Engineer: A methionine sits in a strand of HypA, a hydrogenase maturation factor from Actinomycetes. How does our nanobody meet it?

The target is: MHELSLCRSIAGIATRAAGGRRVERVQLDVGHLRQVVPETLVYCWGVVCEQTPQLAGSRLDVTSIPAVLDCRRCGAETTLTGLPIIVCSACGTNDVAVRSGEEFLVRSMDVATTEGYDRDG

The starting nanobody is: QVQLQESGGGLVQPGGSLRLSCAASGSISDNYEMGWYRQTPGNQRELVATISSGGIINYADSLKGRFTISRENAENTVYLQMNSLKPEDTAIYYCKYVDFISPLFAIKYWGQGTQVTVSS

Modelled complex:
């Protein structure tokens, strides 16, 4: 599952950055062109957190970033709302620059400053 | 790693004053923000005041004039002076420290909180 693999990657980033502290929240920016479903990411986050005590109970907040194209041919701005067809809506050219929509990035994390999680050996 | 210690909360009569302190220790960065948030049962944490490492201060609009944030630079300690306290100021007050690791990534550290109660 693509979203589950992404959540495992996010979990790795979060646990390394939190340095042994309990993670309360992860803020993720996901571009439209990544073609992931935010609700599925949130579900998969729950699955990953069940196996990761440091992340237990944490929230994954997903911000969707729209796909915006700048046309190099006619200068028009195109916002994609459906399938990621990378063409200018005004003139049809594929000679476009992607201004946004490719994001996949942990923007921030919220961590507790008390001892974070109980690792039962 | 950053540790936060809040103190200064307690019980006070309406119209009274309290001063909260939050000491940050550990690996303190050069580019950070510290501040205070408060939370009542059933609600999300709300902004009270922040101060950046560069000295930029921001307040929640409704609290401006009654609350003052300040910083002791040498000790990485921020203070929240709360004057003219009202029953609606009753909440748990959390210290928050934000480490701006890069323009694209920040880690937000939360203290355990200190209770402020303004008696009716």
């Amino acid at each position: 599952m693509h979203e589950l693999s992404l959540c495992r990657s996010i979990a790795g980033i979060a646990t390394r950055a939190a340095g042994g502290r309990r993670v309360e929240r992860v803020q993720l920016d996901v571009g439209h062109l990544r073609q992931v479903v935010p609700e599925t990411l949130v579900y998969c986050w729950g699955v990953v957190c069940e196996q990761t005590p440091q992340l237990a109970g944490s929230r994954l907040d997903v911000t969707s970033i729209p796909a915006v194209l700048d046309c190099r041919r006619c200068g028009a701005e195109t916002t994609l709302t459906g399938l990621p067809i990378i063409v200018c809506s005004a003139c049809g050219t594929n000679d476009v620059a992607v201004r946004s929509g490719e994001e996949f990035l942990v923007r921030s994390m919220d961590v507790a400053t008390t001892e974070g999680y109980d690792r039962d050996g | 790693q950053v540790q936060l210690q809040e103190s200064g909360g307690g019980l006070v009569q309406p119209g009274g004053s309290l001063r909260l302190s939050c000491a940050a220790s550990g690996s303190i960065s050069d580019n950070y923000e510290m501040g205070w948030y408060r939370q009542t049962p059933g609600n999300q944490r709300e902004l009270v005041a922040t101060i950046s490492s560069g000295g930029i201060i921001n307040y929640a609009d409704s609290l401006k004039g009654r609350f003052t944030i300040s910083r002791e630079n040498a000790e990485n300690t921020v203070y929240l002076q709360m004057n003219s306290l009202k029953p609606e100021d009753t909440a748990i007050y959390y210290c928050k420290y934000v480490d701006f690791i890069s323009p694209l990534f920040a880690i937000k550290y939360w203290g355990q909180g200190t209770q402020v109660t303004v008696s009716s």

Analyst: That is M109, numbering each chain sequentially rather than by an antibody scheme. The binder's CDR3 runs alongside it: A106, K108 and framework W110 make backbone hydrogen bonds with the target stretch from R107 to T113. All structures and effects here are computed predictions, not measurements.

Engineer: What happens to binding with F105V+K108M?

Analyst: Predicted binding gets much weaker. Binder F105 rests against target A17, V106, S108 and M109, while K108 lies on target D110. The mutant has no reliable pose, and either mutation could be responsible.

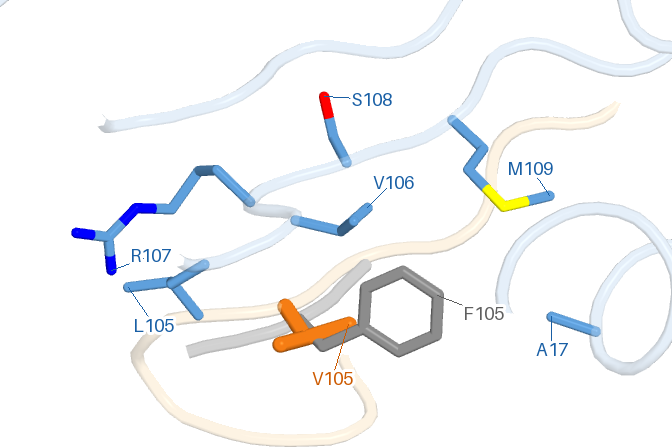
F105V overlaid on the earlier pose near target A17, V106 and M109, with the old side chain gray, the new orange and target residues blue. In every panel, a dashed line is a polar contact in that particular model; only those that persist from model to model count as bonds in the text.

Engineer: Rate I107P as a modification.

Analyst: Very harmful, the prediction says. Binder I107 touches target A17 and V111, between two residues that pair with the target's backbone. Proline probably distorts that stretch, and no convincing complex emerges.

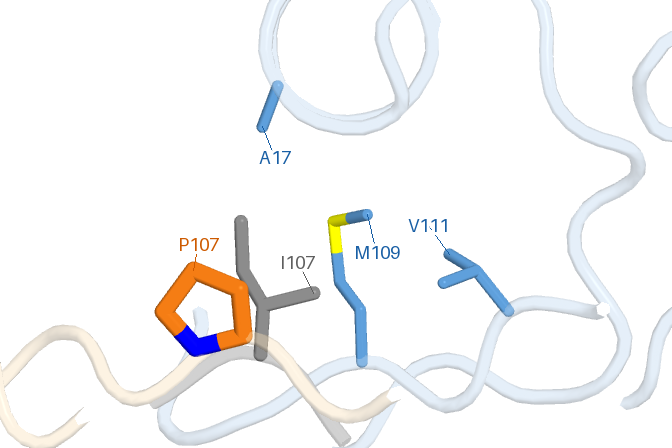
I107P overlaid on the earlier pose, with target A17, M109 and V111.

Engineer: How does Y109F rank against the reference, our best design so far?

Analyst: Below it in predicted binding. Binder Y109 lies against target R21, V111 and T113. Only a hydroxyl is removed, yet the pose becomes uncertain, which those contacts don't explain.

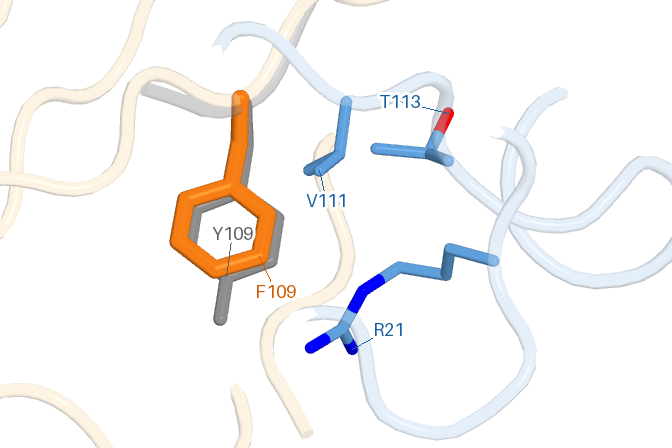
Y109F beside target R21, V111 and T113.

Engineer: Sort F105D: stronger binder, weaker binder or no change.

Analyst: A much weaker binder, as modelled, with no dependable pose. A small charged group presumably cannot replace a ring against nonpolar target A17, V106 and M109.

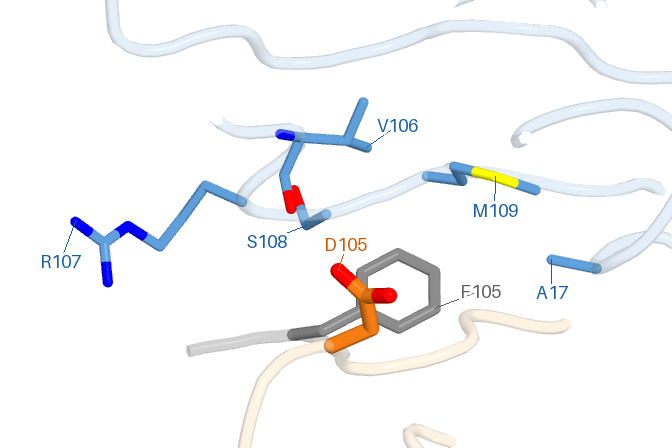
F105D overlaid on the earlier pose, with target A17, V106 and M109.

Engineer: Does A106G+Y109K bind less well than the reference?

Analyst: Yes, far less well in the prediction, and its placement is unresolved. Glycine may loosen the backbone that bonds to target R107 and M109, and lysine would bring positive charge near target R21. Their effects can't be separated.

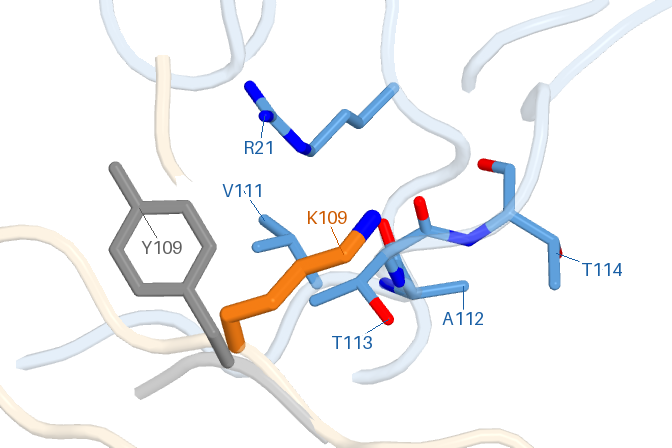
Y109K overlaid on the earlier pose, with target R21, V111 and T113.

Engineer: What if we go with A106D?

Analyst: Expected binding drops sharply. Despite positive target R107 nearby, no trustworthy pose forms. Aspartate is a poor strand former and may upset the backbone bonds that binder A106 makes.

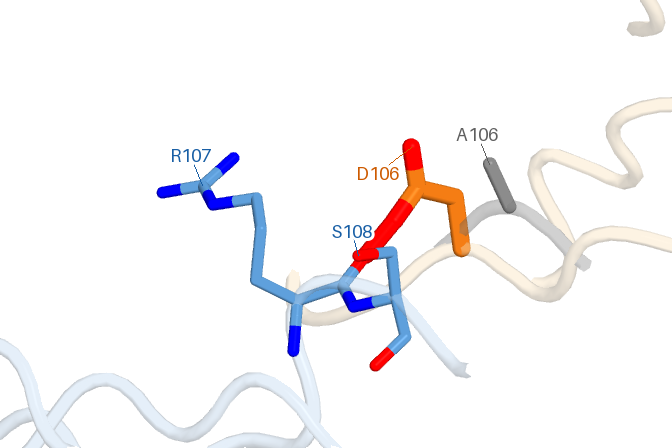
A106D beside target R107 and S108.

Engineer: Your rating of F105Y?

Analyst: Strongly harmful, going by the prediction, which finds no settled pose. The patch around target A17 and M109 may have neither room nor a partner for the added hydroxyl.

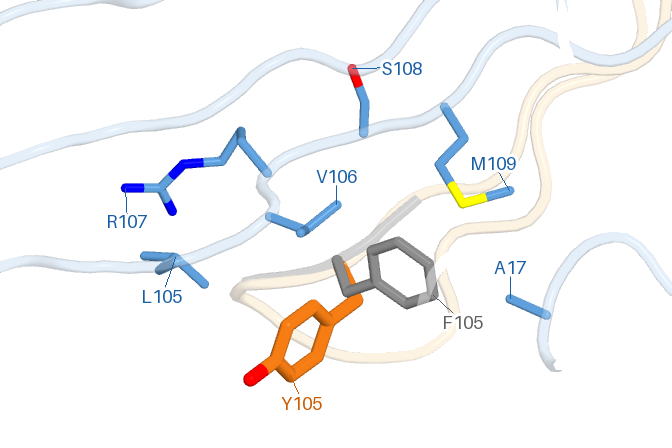
F105Y overlaid on the earlier pose, with target A17, V106 and M109.

Engineer: Where does L104D+Y109I rank?

Analyst: Above the reference in predicted binding, so both mutations carry forward. Binder L104 only grazes target L105, V106 and R107, whereas D104 packs against L105 and forms a salt bridge with R107. Binder I109 keeps the tyrosine's contacts with target R21, V111 and T113.

The hydrogen bond to target T113 that binder W110 loses is offset by a new one from L4, and binder Q112 leaves target T114. The salt bridge is a plausible cause, but neither mutation is tested alone.

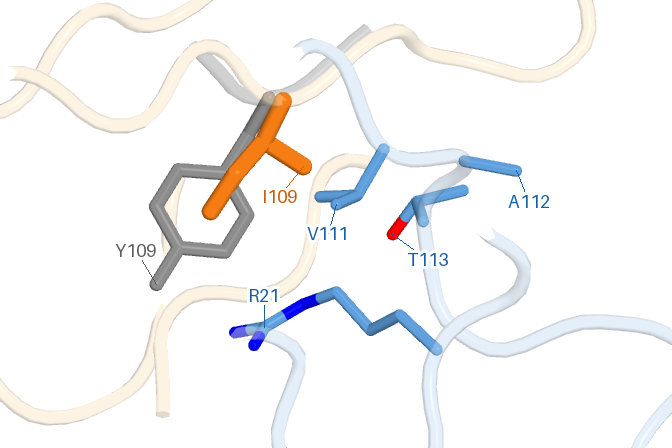
Y109I beside target R21, V111 and T113.

Engineer: Which bin for I107P+I109V on this new reference?

Analyst: Much weaker predicted binder, without a credible pose. Both original isoleucines touch target V111. Proline is already damaging alone in the starting design, so this says little about valine.

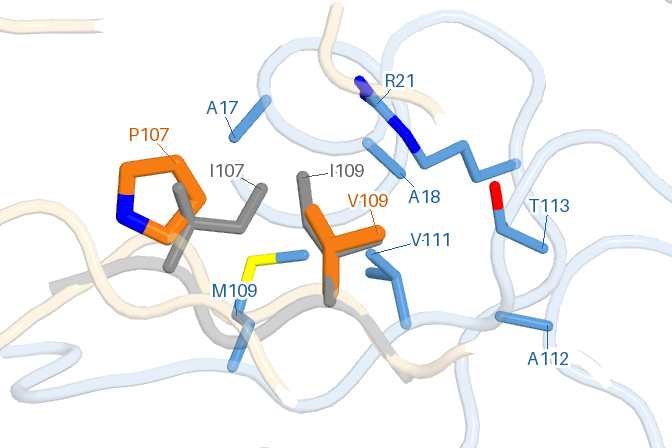
I107P+I109V overlaid on the earlier pose, with target R21, M109 and V111.

Engineer: Is F105Y+I107W a poorer binder than the reference?

Analyst: Yes, far poorer as computed, and the pose is undetermined. Tryptophan may crowd target V111, where binder I107 sits, but the tyrosine could account for the loss by itself.

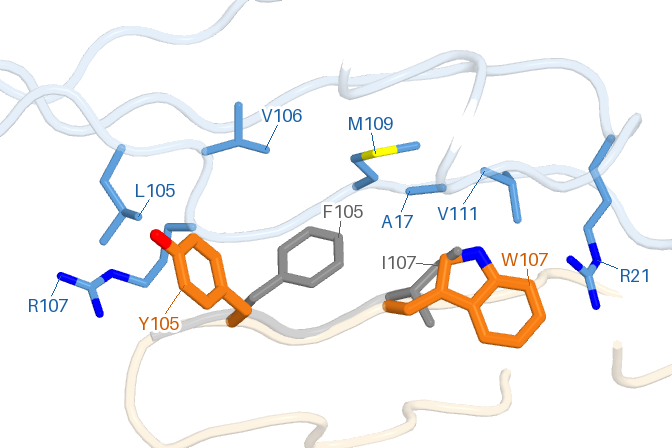
F105Y+I107W overlaid on the earlier pose, with target A17, M109 and V111.

Engineer: What does I109N do to binding?

Analyst: Predicted binding falls steeply, leaving no reliable arrangement. A short polar amide is probably a poor substitute for isoleucine against target V111, T113 and the long side chain of R21.

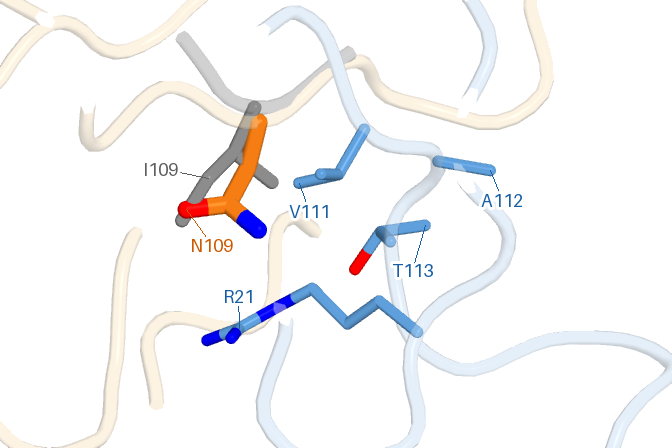
I109N beside target R21, V111 and T113.

Engineer: How would you rate K108L?

Analyst: Harmful, according to the prediction. Leucine removes a positive charge close to target R25, keeps the backbone bonds to target M109 and V111, and still touches D110. Binder Q1 loses contact with target G19. Perhaps lysine's attraction to acidic D110 outweighs its repulsion from R25, though no salt bridge is modelled.

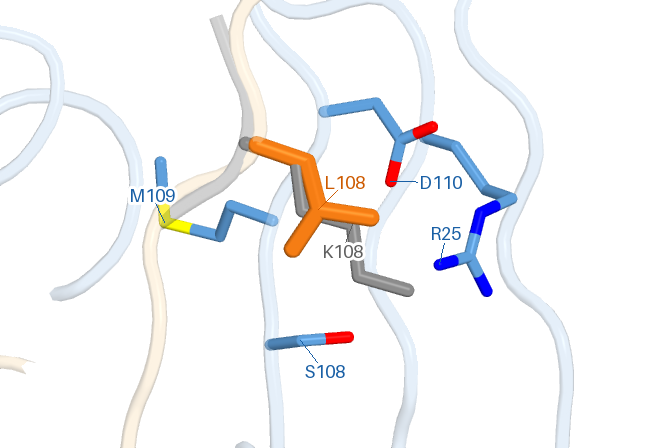
K108L beside target R25, M109 and D110.

Engineer: How does F105Y alone rank against the current reference?

Analyst: Far below it in predicted binding. This time there is a pose to inspect: tyrosine keeps target V106 and S108 but loses A17, R107 and M109. That suggests the hydroxyl prevents the ring from seating fully.

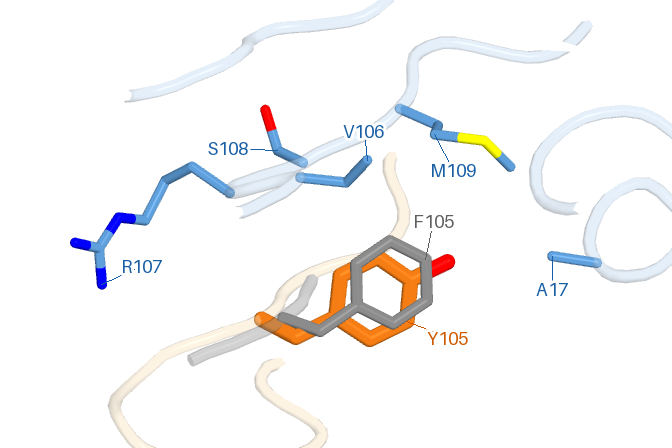
F105Y beside target A17, V106, S108 and M109.

Engineer: Into which bin does F105W+A106P go?

Analyst: Much weaker binder, computationally, with no clear placement. Tryptophan may be too large for the phenylalanine's site, and proline lacks the backbone NH that binder A106 offers the target strand. Either could be enough.

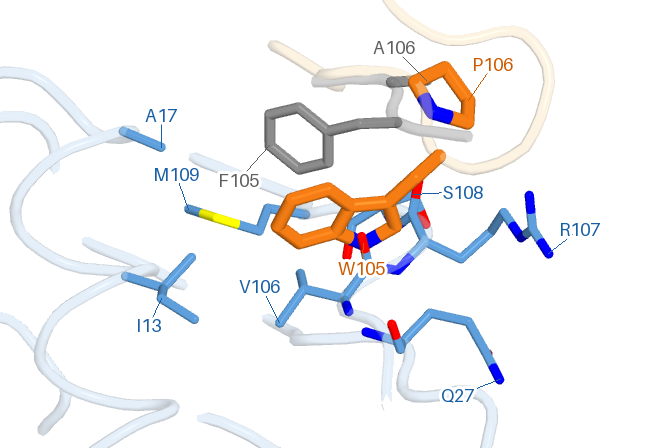
F105W+A106P overlaid on the earlier pose, with target I13, A17, R107 and M109.

Engineer: Does F105S+A106T bind less well?

Analyst: Yes, much less well in the prediction, and no firm pose results. Serine gives up the ring that covers target A17, V106 and M109. Threonine usually suits strands, but its own effect is hidden here.

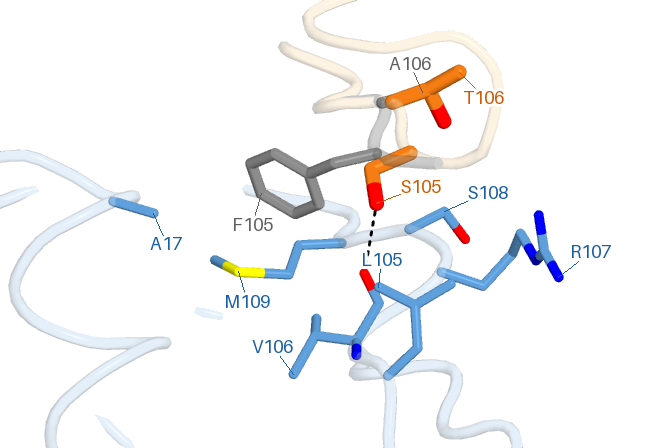
F105S+A106T beside target A17, V106, R107 and M109.

Engineer: And what happens with I107L?

Analyst: Predicted binding improves, and the mutation is kept. In the reference, binder I107 touches only target V111, while leucine also reaches M109. Branching farther from the backbone seems to fit this nonpolar surface better. Binder Q3 also gains a hydrogen bond to target T114, while Q1 loses its packing against target G19.

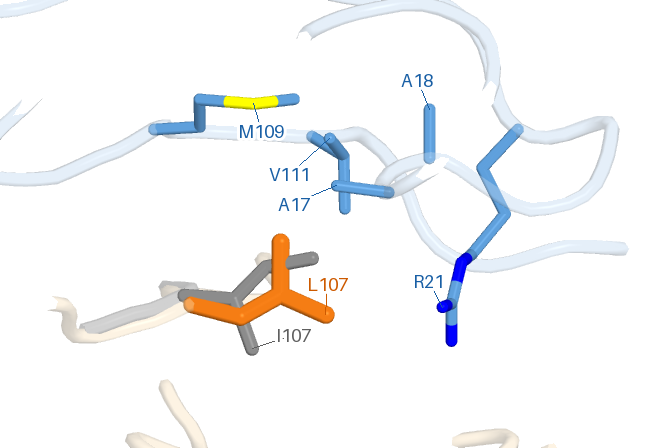
I107L beside target A17, M109 and V111.

Engineer: Which design is best overall?

Analyst: The one carrying L104D+I107L+Y109I. It is predicted to bind far better than the start, though its modelled interface is only moderately certain.

Its sequence is: QVQLQESGGGLVQPGGSLRLSCAASGSISDNYEMGWYRQTPGNQRELVATISSGGIINYADSLKGRFTISRENAENTVYLQMNSLKPEDTAIYYCKYVDFISPDFALKIWGQGTQVTVSS

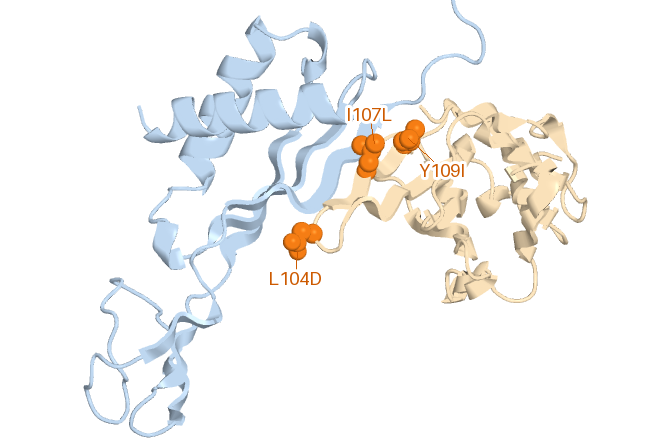
The final complex, with the target pale blue, the binder pale orange and the changed side chains as orange spheres.

Engineer: So what does this target want from a binder?

Analyst: The predictions favor a strand that pairs through binder A106, K108 and W110 with target R107, M109, V111 and T113, backed by nonpolar side chains. On the binder, they favor phenylalanine at 105 against target A17, V106 and M109, leucine at 107 against target M109 and V111, and isoleucine at 109 against target R21, V111 and T113.

They also favor keeping alanine at 106 and lysine at 108. Aspartate at 104 is supported only together with I109, and its salt bridge is absent from the final model. Framework contacts, including binder R45's salt bridge to target E24, remain untested.

The predictions argue against proline in the paired strand, aspartate at 106, asparagine or phenylalanine at 109, and replacing binder F105, even with tyrosine.